A phenylalanine on one of the target's helices lay at the center of this site, ringed by binder side chains. The target was a polymerase nucleotidyl transferase domain-containing protein from the Parcubacteria group, and the binder was a nanobody. All structures and binding changes were computed from predicted interfaces, not measured.

Target sequence: MSIDLETIKRKIAENKEYLLKTYGVEEIGVFGSFARGDQNAESDIDISVELNHDKVPVGLFEFAGMQFYLEDLLGRKVDLVTKTGIKPMIKDRILSQLVIV

Starting nanobody: QVQLQESGGGLVQAGGSLRLSCTTSGFTSGVYANSWFRQAPGEEREFVGEIFNRGSNTRYADSVKGRFTISRDNAKNTFYLQMNSLKTEDTAVYYCARKSIRGGFDYREENYDPWGQGTQVTVSS

A model of the two together, with the target as the first chain:
């Protein structure tokens, strides 16, 4: 009934070509509670992306659009970050739990 | 079944202000960019600015940045174009339009559905 990591992975995987063409997404992964398996009904989905800005220019408006697209696809709030935007203090922890789709 | 209707156009003196409204009717779901375009006689339709139906992120054509502001009132199914410091070159028919987020971010007219009928804005010197 409620969404889980495997459902998230499937929905994203089915849309990877669109994400690459529209947003330049070269890598996308899940971290946080869904990656650890301790999510609840209120949990946001934490998603990390690597973007190829040389292929597709993505500014702040397009990035917000990608977040809204993923929220619509997954049916709940998405916290979207780039790997380069992860604060150094928490980066190792996030990368260690990252589930690449 | 989704329809857009512009209102608020008219005659205004240069330096003045005008607020356009675009009201959505009919069933709507999903994520959309709500956009304003304009077209002066003999010219191609020009992007003015847009806002998503969620959040507060906006973007604008360079020619209107700092003078025009887009906002949204979801309770009224309406989004607005506030035009300040109007210039005679802003004279045009203004159209509102909608594009699904899945349609990308180029301004090709075929990616927008529906379009409003347009409202005339005339800026006199």
């Amino acid at each position: 009934m409620s969404i889980d990591l495997e459902t998230i992975k499937r929905k994203i995987a089915e849309n990877k070509e669109y994400l690459l063409k529209t947003y330049g997404v070269e890598e996308i992964g899940v971290f946080g509670s869904f990656a650890r398996g301790d999510q609840n009904a209120e949990s946001d989905i934490d998603i990390s992306v690597e973007l190829n800005h040389d292929k597709v220019p993505v500014g702040l408006f397009e990035f917000a659009g990608m977040q809204f697209y993923l929220e619509d696809l997954l049916g709940r709030k998405v916290d979207l970050v780039t790997k380069t935007g992860i604060k150094p203090m928490i980066k190792d922890r996030i990368l260690s739990q990252l589930v690449i789709v | 079944q989704v329809q857009l209707q512009e209102s608020g156009g008219g005659l205004v003196q240069a330096g003045g202000s005008l607020r356009l409204s675009c009201t959505t009717s009919g069933f709507t779901s999903g994520v959309y960019a709500n956009s304003w375009f304009r077209q002066a006689p003999g010219e191609e339709r020009e992007f003015v600015g847009e806002i998503f139906n969620r959040g507060s992120n906006t973007r604008y054509a360079d020619s209107v940045k700092g003078r025009f502001t887009i906002s949204r009132d979801n309770a009224k199914n309406t989004f607005y174009l506030q035009m300040n410091s109007l210039k005679t070159e802003d004279t045009a028919v203004y159209y509102c339009a909608r594009k699904s987020i899945r349609g990308g971010f180029d301004y090709r007219e075929e990616n927008y559905d529906p379009w409003g009928q347009g409202t005339q804005v005339t800026v006199s010197s």

Numbering is sequential along each chain, not by an antibody scheme. That phenylalanine, target Phe61, met Glu50, Phe52, Asn57 and Arg59 of the binder's CDR2 loop and Phe105 of CDR3. Binder Val31, in CDR1, lay against target Phe68 and Asp72, while binder Ile101 reached target Tyr18, Gly65 and Tyr69. Salt bridges joined binder Arg59 to target Glu62, and binder Arg54 and Arg102 to target Asp72. Edits were carried forward only where stated.

## Variant 1

The predicted effect of methionine in place of Phe52, glutamine in place of Gly103 and serine in place of Arg108 was weaker binding than at the start. Methionine kept the ring's contacts with target Phe61, Ala64, Gly65 and Phe68, and neither CDR3 position had steady contact before or after. The contacts did not explain the loss.

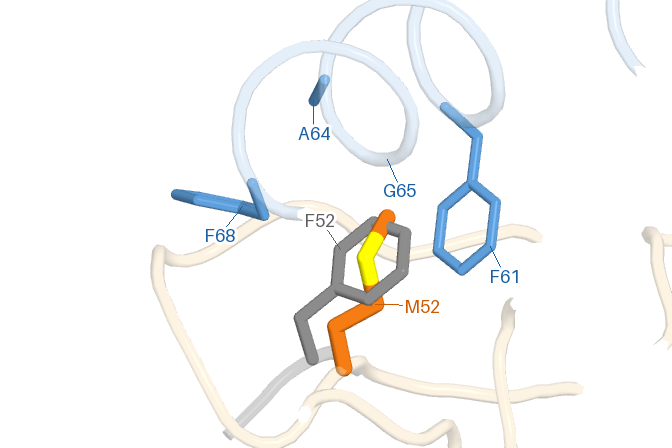
Binder Phe52 (old, gray) and methionine (new, orange), with target Phe61, Ala64, Gly65 and Phe68 (blue). Throughout, dashed lines are the polar contacts of just the one model drawn; only those that persist from model to model count as bonds in the text.

## Variant 2

Aspartate in place of Asn57 and phenylalanine in place of Arg59 were modeled together and appeared to impair binding severely. Both original residues had touched target Phe61, and the variant could not be placed reliably. Removing a positive charge and adding a negative one near target Glu62 may have been responsible.

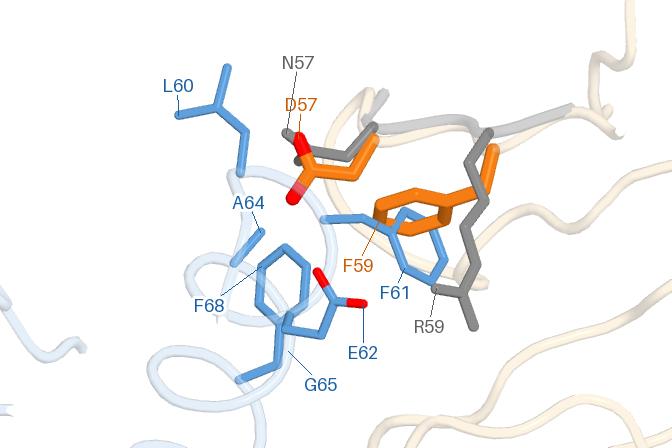
Binder Asp57 and Phe59 laid onto the earlier pose, near target Phe61, Glu62 and Ala64.

## Variant 3

Applied to the starting design, aspartate in place of Glu50 and proline in place of Gly104 favored predicted binding, giving a new best design so far. The shorter acid still met target Phe61, while proline lost glycine's faint touch on target Thr22. Nearby, binder Ile101 gained target Phe68, the Gly103 backbone hydrogen-bonded to target Tyr18, and Arg102 moved a hydrogen bond from target Tyr69 to the Asp72 backbone. CDR3 may have settled differently, but neither edit could be credited alone.

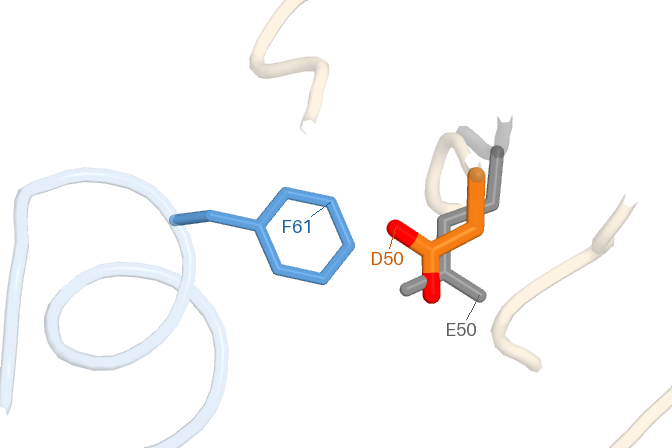
Aspartate in place of binder Glu50, beside target Phe61.

## Variant 4

Against the best design so far, the computed effect of phenylalanine in place of Asp50 and valine in place of Ile101 was a large reduction in binding. No dependable pose emerged. A ring might have crowded target Phe61, or the shorter valine might have covered target Gly65, Phe68 and Tyr69 less well.

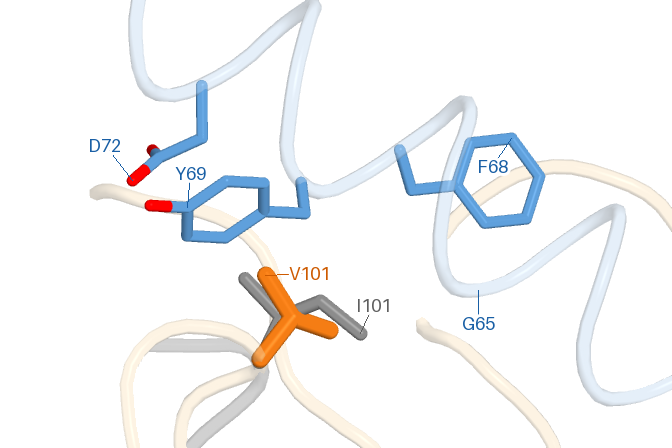
Valine in place of binder Ile101, with target Gly65, Phe68, Tyr69 and Asp72.

## Variant 5

Modeling isoleucine in place of Phe52 with tryptophan in place of Arg59 suggested greatly impaired binding. The pair removed both the ring lying against target Phe61 and Phe68 and the charge paired with target Glu62. The new pose was too uncertain to interpret.

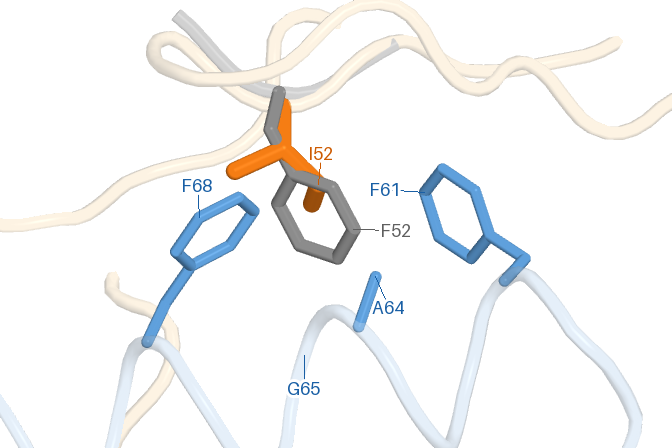
Isoleucine in place of binder Phe52, laid onto the earlier pose near target Phe61 and Phe68.

## Variant 6

Applied alone, methionine in place of Phe52 strongly disfavored predicted binding. Unlike in variant 1, where other positions differed, the binder found no reliable placement. A flexible chain was probably a poor substitute for a flat ring over the target's small Ala64 and Gly65.

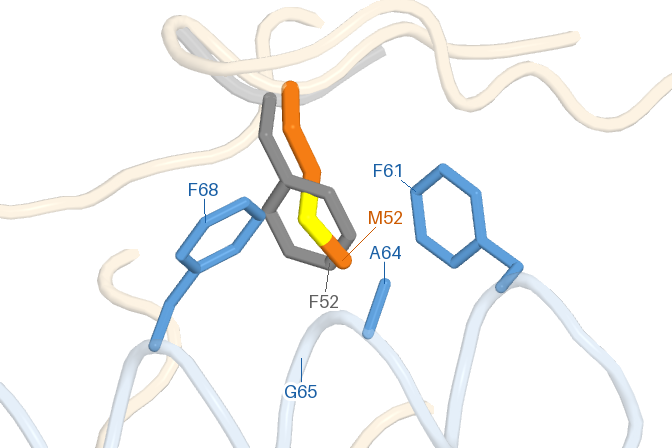
Methionine in place of binder Phe52, with target Phe61, Ala64, Gly65 and Phe68.

## Variant 7

The expected effect of tryptophan in place of Arg102 and threonine in place of Phe105 was a large drop in binding. Tryptophan kept target Tyr69 and made a backbone hydrogen bond to Tyr18, but lost the salt bridge to Asp72. Threonine retained only Tyr23 from a target patch that had included Thr22, Phe61 and Glu62. Either CDR3 loss could have mattered.

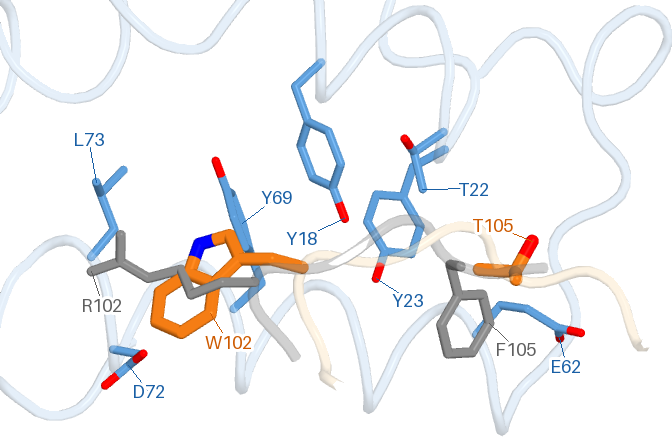
New binder residues Trp102 and Thr105, with target Tyr18, Tyr23, Tyr69 and Asp72.

## Variant 8

When modeled, leucine in place of Val31 appeared to impair binding sharply. The longer side chain kept target Phe68 and reached Asp72, yet binder Ile101 lost target Tyr69, and Arg102 lost its hydrogen bond to the Asp72 backbone. Extra bulk in CDR1 may have displaced CDR3.

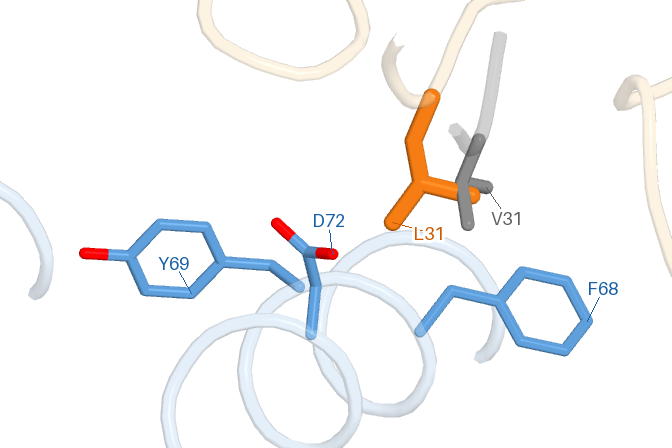
Leucine in place of binder Val31, with target Phe68, Tyr69 and Asp72.

## Variant 9

In the best design so far, leucine in place of Phe52 heavily disfavored computed binding. The pose again became uncertain. Taken with methionine and isoleucine, this suggested that the surface between target Phe61 and Phe68 needed aromatic shape as well as hydrophobicity.

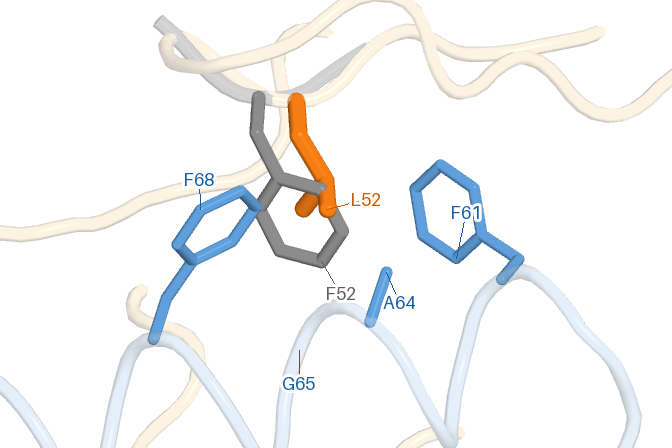
Leucine in place of binder Phe52, with target Phe61, Ala64, Gly65 and Phe68.

## Variant 10

The predicted effect of lysine in place of Arg102 was a reduction in binding. Lysine preserved the contact with target Tyr69 and the salt bridge to Asp72, but lost Leu73 and the hydrogen bond to the Asp72 backbone. Charge alone apparently could not replace arginine's broad, hydrogen-bonding guanidinium group.

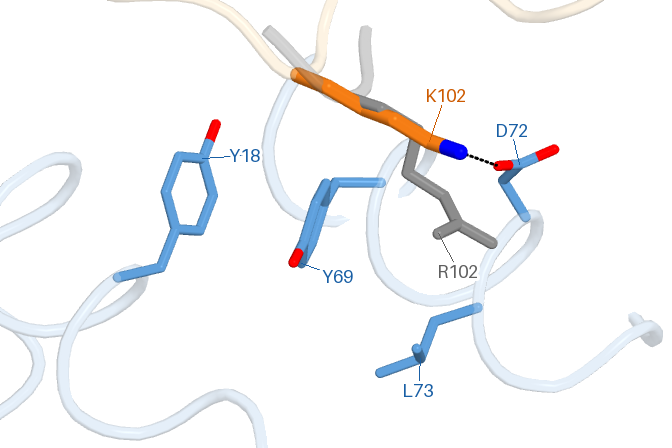
Lysine in place of binder Arg102, with target Tyr18, Tyr69, Asp72 and Leu73.

## Variant 11

Leucine in place of Ala33, glutamate in place of Asp50 and proline in place of Glu109 were modeled together and appeared to enhance binding. All were carried forward. Leucine reached target Phe61 from CDR1, where alanine had made no steady contact, and the restored glutamate still touched that ring. Position 109 had no steady contact either way. Fuller burial of Phe61 was a plausible cause, though not an isolated one.

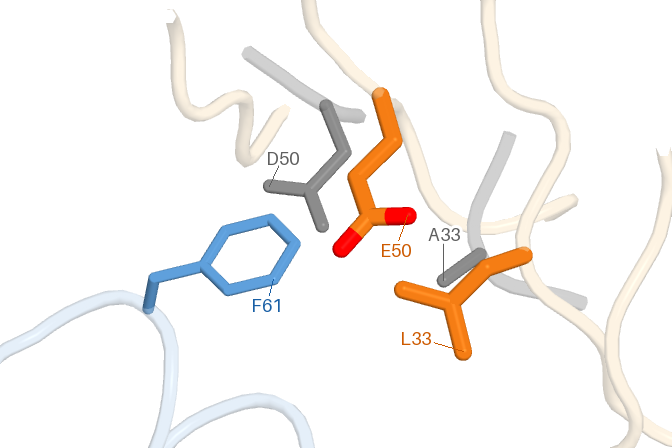
New binder residues Leu33 and Glu50, beside target Phe61.

## Variant 12

Applied to that design, glycine in place of Pro104 favored predicted binding, and this reversion was kept. Glycine only grazed target Thr22, but binder Arg102 traded its hydrogen bond to the Asp72 backbone for bonds to target Asn15 and Tyr69, and came to rest against Tyr18. A more flexible backbone may have allowed the shift.

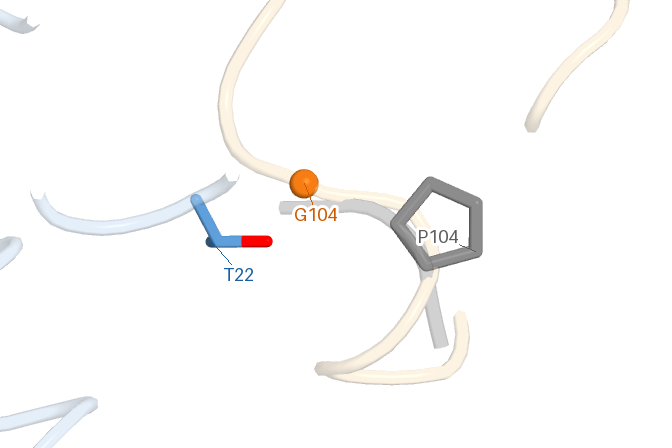
Glycine in place of binder Pro104, near target Thr22.

## Variant 13

The computed effect of phenylalanine in place of Arg59 was a large reduction in binding. Contact with target Phe61 survived, but the salt bridge to Glu62 did not. This single edit pointed to the charge pair as arginine's main contribution, consistent with variants 2 and 5.

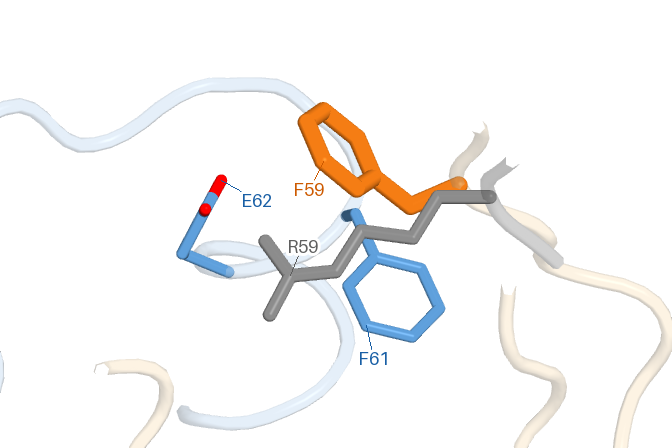
Phenylalanine in place of binder Arg59, with target Phe61 and Glu62.

## Variant 14

Modeled together, glutamate in place of Gly30, tryptophan in place of Leu33 and tyrosine in place of Phe105 appeared to impair binding greatly. No trustworthy pose remained. The new acid might have repelled target Asp72, which glycine had brushed, or the larger rings might have crowded target Phe61.

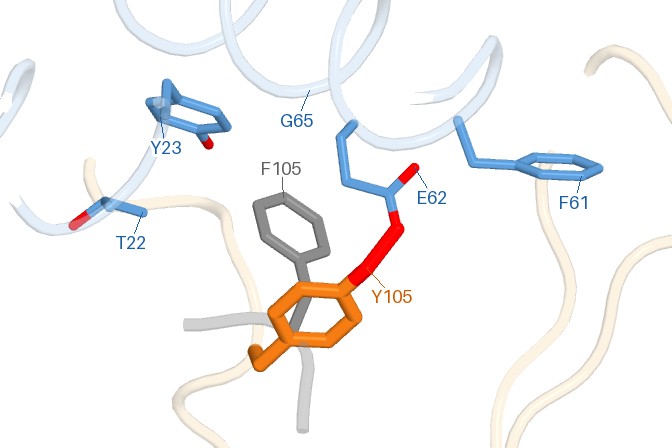
Tyrosine in place of binder Phe105, with target Thr22, Tyr23, Phe61 and Glu62.

## Variant 15

Applied to the best design so far, valine in place of Asn57 and proline in place of Arg102 disfavored predicted binding. Valine kept target Phe61 and Ala64. Proline touched target Tyr18 and Tyr69 but could not donate arginine's hydrogen bonds to Asn15 and Tyr69, a possible source of the loss. The backbone hydrogen bond to target Tyr18 also passed from binder Ile101 to Gly103.

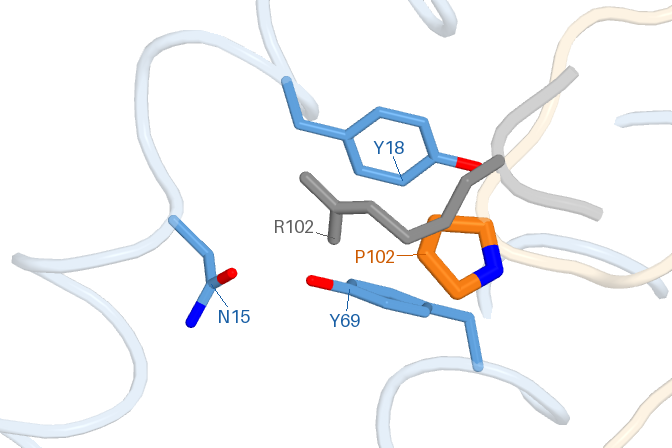
Proline in place of binder Arg102, with target Asn15, Tyr18 and Tyr69.

## Variant 16

The expected effect of methionine in place of Arg54 was much weaker binding. Both side chains lay against target Phe68, and arginine's original salt bridge to Asp72 was already absent, so the contacts left the result unexplained. Longer-range attraction to that acid may have mattered.

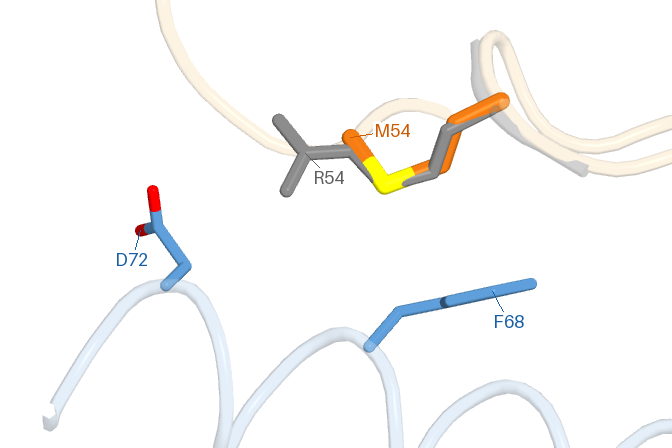
Methionine in place of binder Arg54, with target Phe68 and Asp72.

## Variant 17

Asparagine in place of Glu50 appeared to leave modeled binding about the same, and was not kept. Contact with target Phe61 persisted, and binder Arg54 regained its salt bridge to target Asp72. A negative charge at position 50 seemed dispensable.

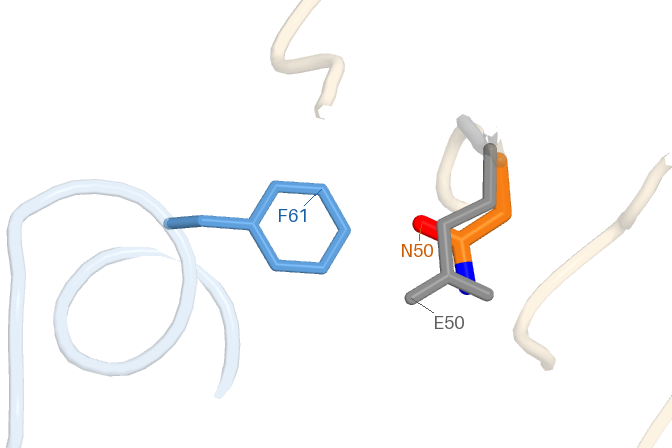
Asparagine in place of binder Glu50, beside target Phe61.

## What the predictions favored

The overall best design was variant 12: QVQLQESGGGLVQAGGSLRLSCTTSGFTSGVYLNSWFRQAPGEEREFVGEIFNRGSNTRYADSVKGRFTISRDNAKNTFYLQMNSLKTEDTAVYYCARKSIRGGFDYRPENYDPWGQGTQVTVSS

It had a confidently modeled interface and was predicted to bind far better than the start. With both edits of variant 3 reversed, it differed only by leucine in place of Ala33 and proline in place of Glu109.

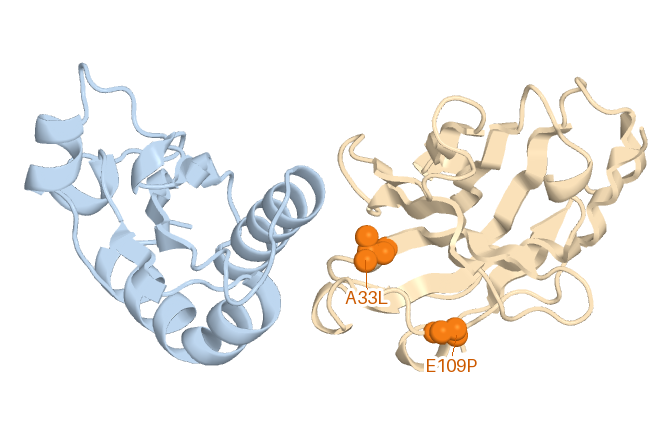
The final complex, with the target pale blue, the binder pale orange and the changed side chains, Leu33 and Pro109, as orange spheres.

The predictions favored a binder that enclosed target Phe61 and paired with the polar groups around it. On the binder, that meant an aromatic ring at 52 spanning target Phe61 and Phe68, and arginines at 59 for target Glu62, at 54 beside target Phe68, and at 102 for hydrogen bonds to target Asn15 and Tyr69. Compact valine suited position 31, and glycine suited 104 in the final setting. Hydrophobic Leu33, Ile101 and Phe105 completed the packing, although they were only ever changed alongside other residues. Position 50 accepted glutamate, aspartate or asparagine.

The predictions argued against aliphatic replacements for binder Phe52, added bulk at 31, and giving up any of the interface arginines, even for lysine at 102.